# Fitting a nanobody to Arabidopsis RRP4

How can a few loops settle onto a surface that is oily in places and charged in others? This site on RRP4, an RNA exosome component from Arabidopsis thaliana, posed that problem across both strands and helices. Covering nonpolar atoms is favorable, but a polar group that loses its water needs another partner.

The target sequence: MVMRKLQLPLSQTQKVRFERAIERLQSLSSSANSDASVIVTDSIPVNHDDAFLKGHGTSEVDGELLATVCGVVERVDKLVYVRTLRARYKPEVGDIVVGRVIEVAQKRWRVELNFNQDGVLMLSSMNMPDGIQRRRTSVDELNMRNIFVEHDVVCAEVRNFQHDGSLQLQARSQKYGKLEKGQLLKVDPYLVKRSKHHFHYVESLGIDLIIGCNGFIWVGEHVEVRDPMAIDDQKDEEMISSSSTGKEQSHIPLETRQTICRIGNAIRVLSNLGFTVTLEVIMETVNLSNSKNIDIHDMLGSEFHVVVAENEAERRRTKRKK

The starting nanobody: QVQLVESGGGLVQAGGSLRLSCAASGRTFSYYGMAWFRRAPGKEREFVAAITWSGDSTFYTDSVKGRFTISRDHAKNTVSLQMNSLRPEDTAVYYCAAQSYWLEDYPEYDYWGQGTRVTVSA

This is the structural model for those sequences.
Amino acid sequence: MVMRKLQLPLSQTQKVRFERAIERLQSLSSSANSDASVIVTDSIPVNHDDAFLKGHGTSEVDGELLATVCGVVERVDKLVYVRTLRARYKPEVGDIVVGRVIEVAQKRWRVELNFNQDGVLMLSSMNMPDGIQRRRTSVDELNMRNIFVEHDVVCAEVRNFQHDGSLQLQARSQKYGKLEKGQLLKVDPYLVKRSKHHFHYVESLGIDLIIGCNGFIWVGEHVEVRDPMAIDDQKDEEMISSSSTGKEQSHIPLETRQTICRIGNAIRVLSNLGFTVTLEVIMETVNLSNSKNIDIHDMLGSEFHVVVAENEAERRRTKRKK
Amino acid sequence: QVQLVESGGGLVQAGGSLRLSCAASGRTFSYYGMAWFRRAPGKEREFVAAITWSGDSTFYTDSVKGRFTISRDHAKNTVSLQMNSLRPEDTAVYYCAAQSYWLEDYPEYDYWGQGTRVTVSA
């Protein structure tokens, strides 16, 4: 089912392996608290001897619980419902999001977030690049392109909803702002779960991973956060000049570029297969590619997709059986 | 190890169209980030268009937006540049380029083709 949508060329042996892995995943997902994809009229397994509550996207017909929408079956205690496989982001205030700048407008930037309207980041709603808290001036308005330009990738927080339906963003912390030296990955928002931690530093690899609630994920070279106000003594002026104003090198070390691409390809494979994207699953997929000696450029091929599906089936089986 | 060969260049009248093609030999070229650059006579090489390995993102310089379309075919291991509404200022040698480890805004490309000449007459 999933591979039909991917249109990957599979050999006969790969088809058998993949179908077996999918059958295992479907079998495991029929137990309580499983994430299972359904389409309209799919039967949703339930224990009719126990009480259950019909939720959104379900209907009982002739003693069977059927999906009435496409989505993922979720089970909370006795409640069974279908969370729709919506490609668009459903924002909540406080969400950490990653987006791409699509317009530099007067006093604001418009940011694409995979929502039905753009995000809006006001100049007044962000920290200035110099780190100094101050009122915005007409000079700052004229220099907005020194901060963000079209196609820049940014990290921000959802502050509010505007009357026209657009999202008001804010970036008033050092962890928000322009993202450089990495990749932007776009996955369906339902593959990302809201959590306490959307910013991840993989210290052993020197990589930052930002999992946006909107399904936009950033993988990049680790950047240490610096407070420009804290670098005010004589010793640090040369360091500030060489690190903040000099072209410190547009080059990114080869090993780091390879690592970013491998992580990015792992995310792409997980997204293609419809698996939930978490730090744990991403890193397991990366490790799997290394243990199988899969070249970065081969990770997006049919064999690695089958390998990942097989591994996920085993991971879920082991985790649930204890 | 990857060799890139451009084709489809030629002479065309202003307002006309051309389709450039870039074929690769060697390994799984279709998983590289790909771009087209051009060099007009007496000018520096400039970026024209880029496409990610999957084709899910495309990028264009402002002067060609809406007129040029980059695309790729994984099965044929090719990248194409459809150029419509051509102007005399589009006259240049067009180069196909590949980036083994593609990153946002990373300007270095590892492999380059020989180029194909496009001439747009007034």

All structures and outcomes here came from computation, not measurement. Numbering runs sequentially along each chain, without an antibody scheme. Each variant was made from the incumbent, the best nanobody so far.

## 1. Positions 102 and 107

We began in CDR3, with W to F at position 102 and P to S at position 107. The tryptophan lay against target Q183 and made a backbone hydrogen bond to it, while the proline grazed target S250.

The variant ranked lower than the starting design. Binder F102 kept the hydrogen bond but lost the packing, and S107 found no partner. The smaller ring may have cost useful contact, though neither change was tested alone.

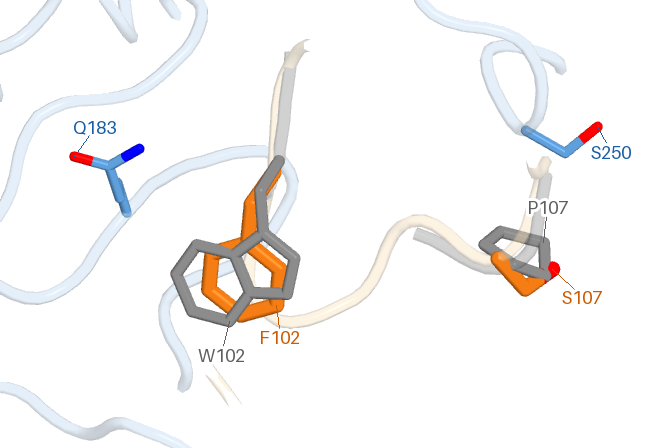
W to F at position 102 and P to S at position 107 near target Q183 and S250, with old side chains gray, new ones orange and target residues blue. Each close-up shows one of several predicted models, with close polar atoms joined by dashes; only those that persist from model to model count as bonds in the text.

## 2. Positions 59, 105 and 107

Next came F to Y at position 59, D to G at position 105 and P to D at position 107. The phenylalanine touched target R100, the aspartate sat near the like charge of target D152, and the proline brushed target S250.

This combination also ranked lower. Binder Y59 met target H151, the other new residues made no lasting contact, and binder R27 lost its salt bridge to target D298. Any relief of repulsion was apparently outweighed.

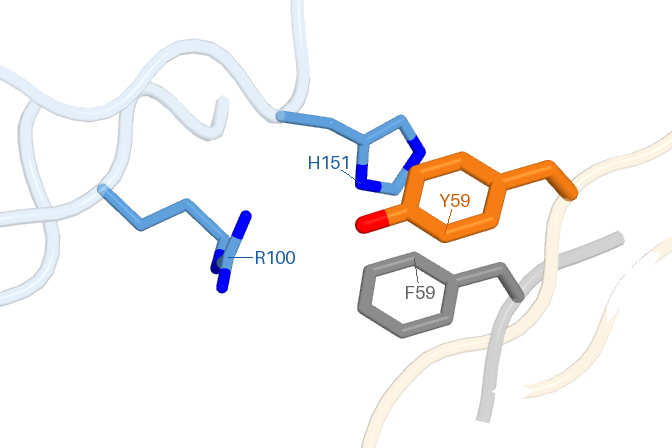
F to Y at position 59, with target R100 and H151.

## 3. Positions 30, 57, 100 and 105

This variant combined S to R at position 30, S to Y at position 57, S to E at position 100 and D to G at position 105. Of the serines, only binder S100 engaged the target, through a backbone hydrogen bond to H297. The aspartate still faced target D152.

It ranked slightly higher and became the incumbent. Binder Y57 reached target R100 and K186, hydrogen bonding to the lysine, and binder E100 touched and hydrogen bonded to target H297. Longer reach and the removal of a repulsive charge may both have helped.

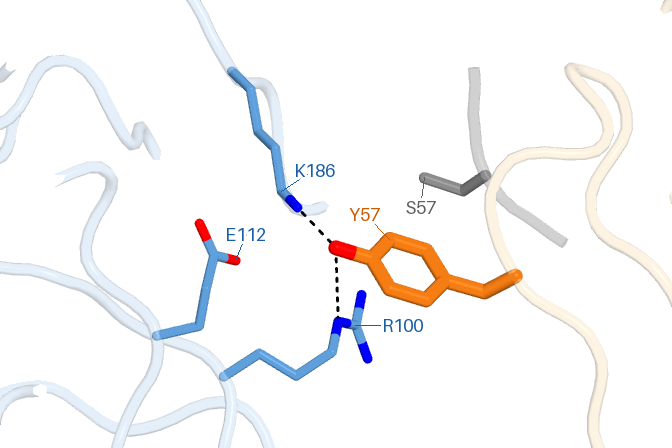
S to Y at position 57, with target R100, E112 and K186.

## 4. Positions 30 and 104

The changes were R to S at position 30, which had no partner, and E to F at position 104. The glutamate formed a salt bridge with target R100, rested against G182 and W218, and paired its backbone with those of target K181 and G182.

The ranking hardly moved, so the incumbent stayed. Binder F104 preserved the backbone bonds and laid its ring against target V153 and W218. Nonpolar contact plausibly made up for the lost salt bridge.

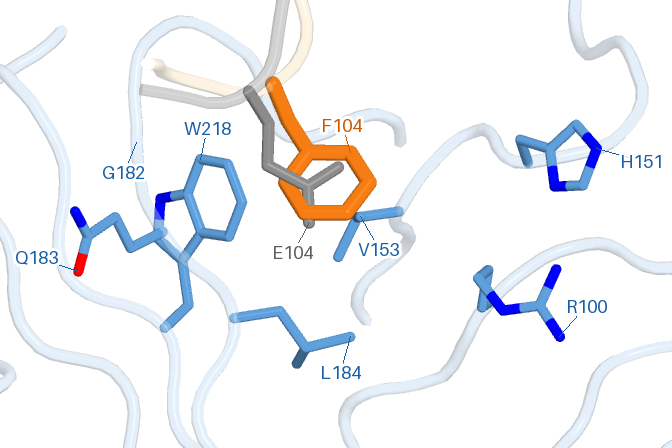
E to F at position 104, with target R100, V153, G182 and W218.

## 5. Positions 57 and 104

Here Y to E at position 57 accompanied E to F at position 104. Both old residues contacted target R100, and the tyrosine also engaged target K186.

The result was roughly a tie, and neither change was kept. Binder E57 formed salt bridges with target R100 and K186, while F104 nestled among target H151, D152, V153 and W218. The basic patch seemed to accept an acid as well as a ring.

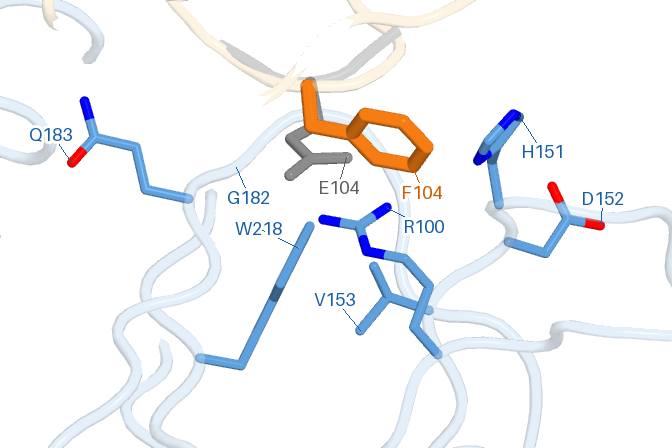
E to F at position 104, with target R100, H151, D152, V153 and W218.

## 6. Positions 59, 104, 107 and 111

This variant carried F to Y at position 59, E to F at position 104, P to D at position 107 and Y to S at position 111. In the incumbent, the first three touched target H151, R100 and Q249 respectively, and the last had no stable contact.

It ranked far lower. The nanobody could not be placed reliably, so contacts could not explain the drop.

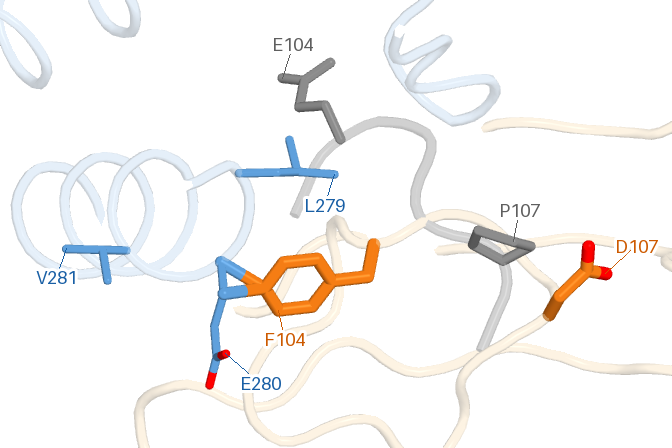
E to F at position 104 and P to D at position 107, with the old binder overlaid on the new pose near target L279, E280 and V281.

## 7. Positions 53, 104 and 107

Then came W to D at position 53, E to F at position 104 and P to S at position 107. The tryptophan leaned on target R268 and L300, the glutamate paired with target R100, and the proline met target Q249.

This set ranked higher and was carried forward. Binder F104 contacted target V153, L184 and W218, with its backbone bonds intact. Neither D53 nor S107 held the target, but binder Y31 gained contact with target C261 and I296 and a hydrogen bond to N265. Since earlier F104 variants had at best tied, the accompanying changes probably mattered, perhaps by letting Y31 resettle.

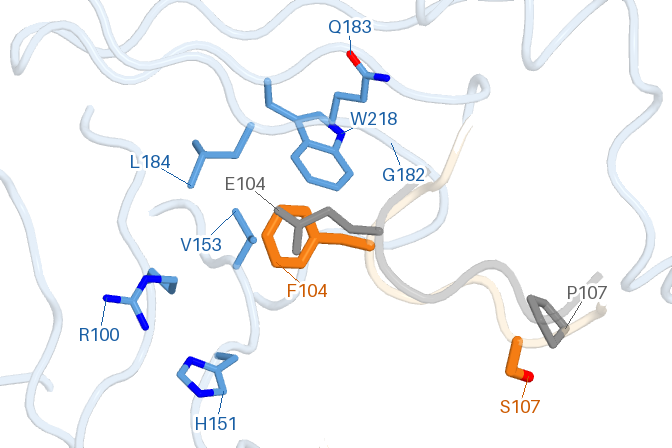
E to F at position 104 and P to S at position 107, with target R100, V153, L184 and W218.

## 8. Positions 103, 105, 106 and 108

CDR3 received L to Y at position 103, G to K at position 105, Y to W at position 106 and E to H at position 108. The leucine sat among target K181, G182, R257 and I260, and the tyrosine hydrogen bonded to target H251 and the I252 backbone. The glycine skimmed target E180 and K181, and the glutamate was unengaged.

The variant ranked far lower, with no dependable binding geometry. Larger side chains may have crowded a closely fitted loop, but no single change could be blamed.

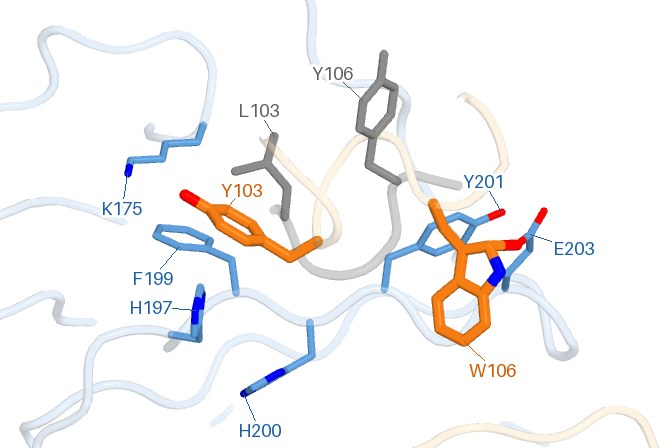
L to Y at position 103 and Y to W at position 106, with the old binder overlaid on the new pose near target K175, H197, F199 and Y201.

## 9. Positions 28, 104, 105 and 108

The next set was T to K at position 28, F to G at position 104, G to H at position 105 and E to N at position 108. The threonine touched target H297, and the phenylalanine covered target V153, L184 and W218. The other two made little or no contact.

It ranked far below the incumbent, and its placement was uncertain. Removing the ring presumably uncovered the nonpolar patch and loosened the loop, although the other changes could have contributed.

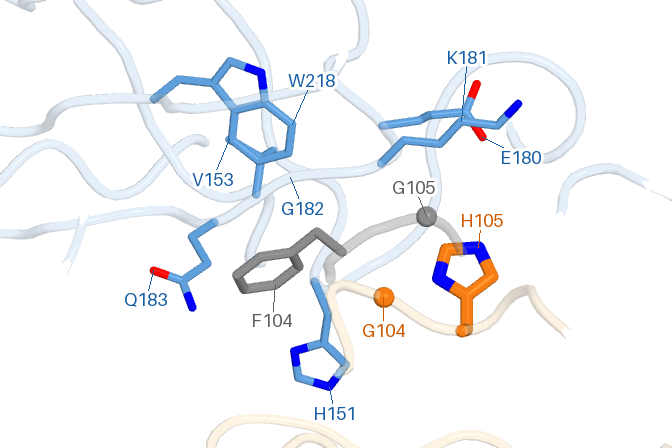
F to G at position 104 and G to H at position 105, with target V153, E180, K181 and W218.

## 10. Positions 30, 52, 59, 107 and 111

This variant joined R to S at position 30, T to S at position 52, F to Y at position 59, S to D at position 107 and Y to S at position 111. Only the phenylalanine had a consistent partner, target H151.

Ranking slightly higher, it took over as incumbent. Binder Y59 kept that partner and the others gained none, so the contacts left the improvement unexplained. Notably, all the residues introduced in variant 6 were now present, suggesting that their effect depended on the surrounding sequence.

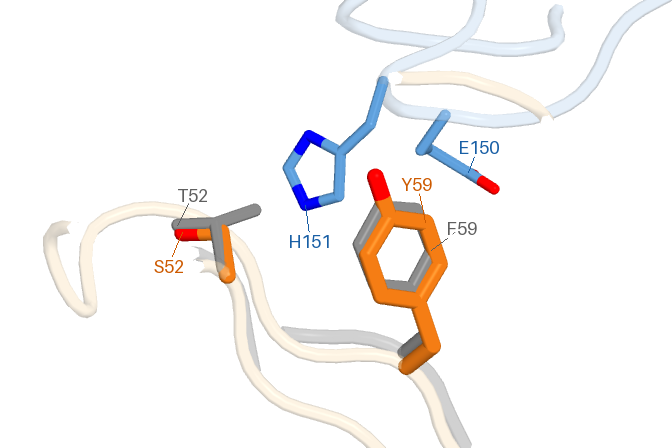
F to Y at position 59 and T to S at position 52, with target E150 and H151.

## 11. Position 31

A single change followed, Y to T at position 31. This CDR1 tyrosine lay against target C261 and H297 and hydrogen bonded to target N265.

The design ranked far lower. Threonine retained only the contact with target H297. Both side chains carry a hydroxyl, so the likely difference was the ring, which covered target C261 and held its hydroxyl within reach of N265.

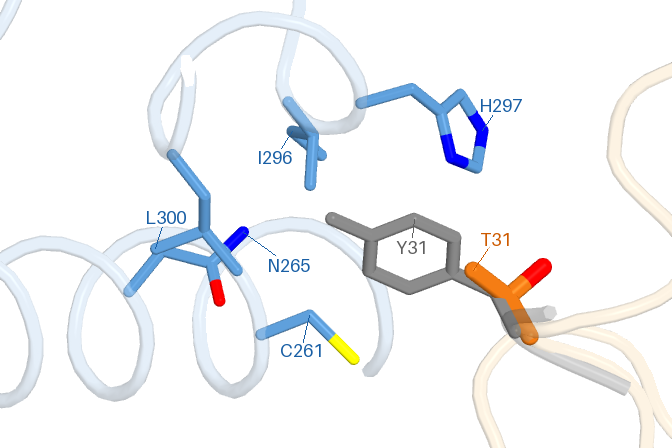
Y to T at position 31, with target C261, N265 and H297.

## 12. Position 30

Next door, S to R at position 30 replaced a serine that had no lasting hold on the target.

This ranked slightly lower, and serine stayed. The arginine found no partner either, so the contacts offered no reason for the small loss.

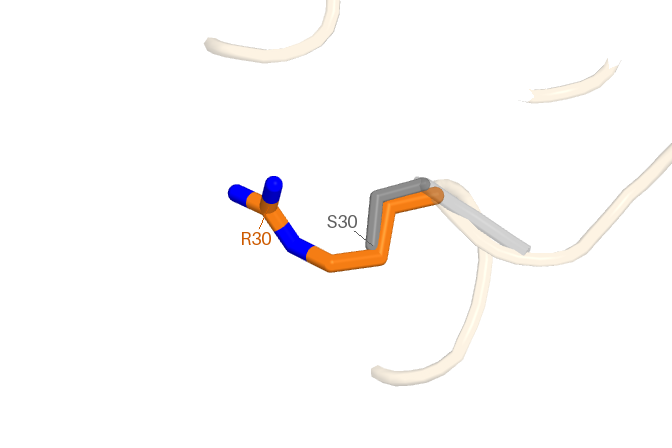
S to R at position 30, with no target residue near enough to draw.

## 13. Positions 30 and 52

S to R at position 30 returned alongside S to D at position 52. Neither serine engaged the target.

The pair ranked about level with the incumbent and was not adopted. Both new residues remained unengaged. The acid may have offset the added positive charge, but that was only a guess.

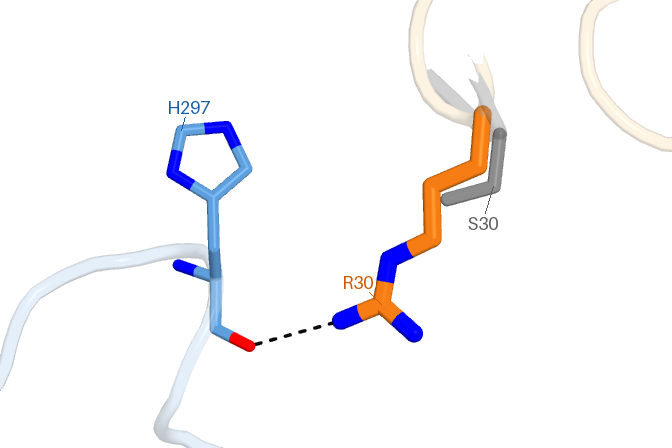
S to R at position 30, with target H297.

## 14. Positions 30 and 98

Here S to R at position 30 came with A to K at position 98, at the base of CDR3. Neither old residue had a regular target contact.

The variant ranked far lower. Neither new residue engaged the target, yet binder Y31 lost target C261 and N265, and binder Y57 shifted from target H151 toward L184 and K186. Because R30 alone had cost little, lysine was the likelier cause, perhaps by disturbing how the loops fitted together.

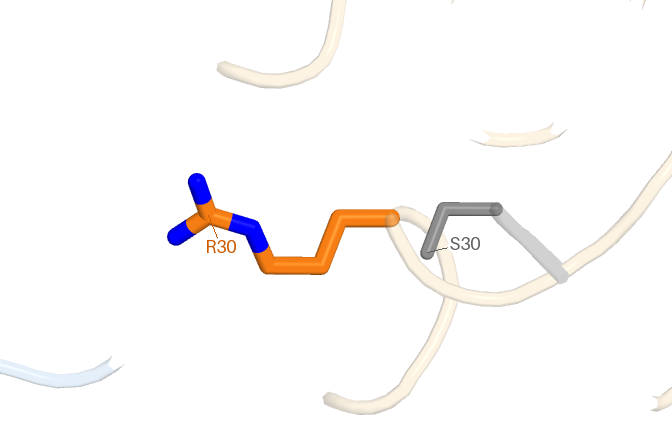
S to R at position 30, with no target residue in drawing range.

## What this target wanted

The best design was variant 10, which accumulated the changes from variants 3, 7 and 10 and ranked far higher than the start, with a confidently predicted interface.

Its sequence: QVQLVESGGGLVQAGGSLRLSCAASGRTFSYYGMAWFRRAPGKEREFVAAISDSGDYTYYTDSVKGRFTISRDHAKNTVSLQMNSLRPEDTAVYYCAAQEYWLFGYDEYDSWGQGTRVTVSA

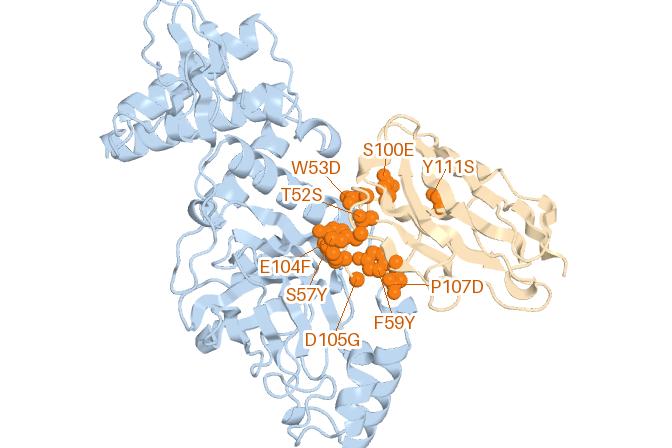
The final complex, with the target pale blue, the binder pale orange and side chains that differ from the start as orange spheres.

The predictions favored a CDR3 that spanned strands and helices. Binder position 104 paired its backbone with target K181 and G182 and, in the best design, set a phenylalanine against V153, L184 and W218, though glutamate had served comparably earlier. Binder Y101, L103 and Y106 packed around target R257, and binder D110 complemented its charge. None of those four was tested alone.

Outside CDR3, the clearest preference was for tyrosine at binder position 31, reaching target C261 and N265. Binder Y57 and Y59 supplied rings near target R100 and H151, with an acid also apparently tolerated at 57.

For predicted binding, the main thing to avoid was shortening residue 31. The combined changes also argued against stripping the side chain from 104, enlarging its neighbors together, or putting lysine at 98, where even a residue outside the interface seemed able to unsettle it.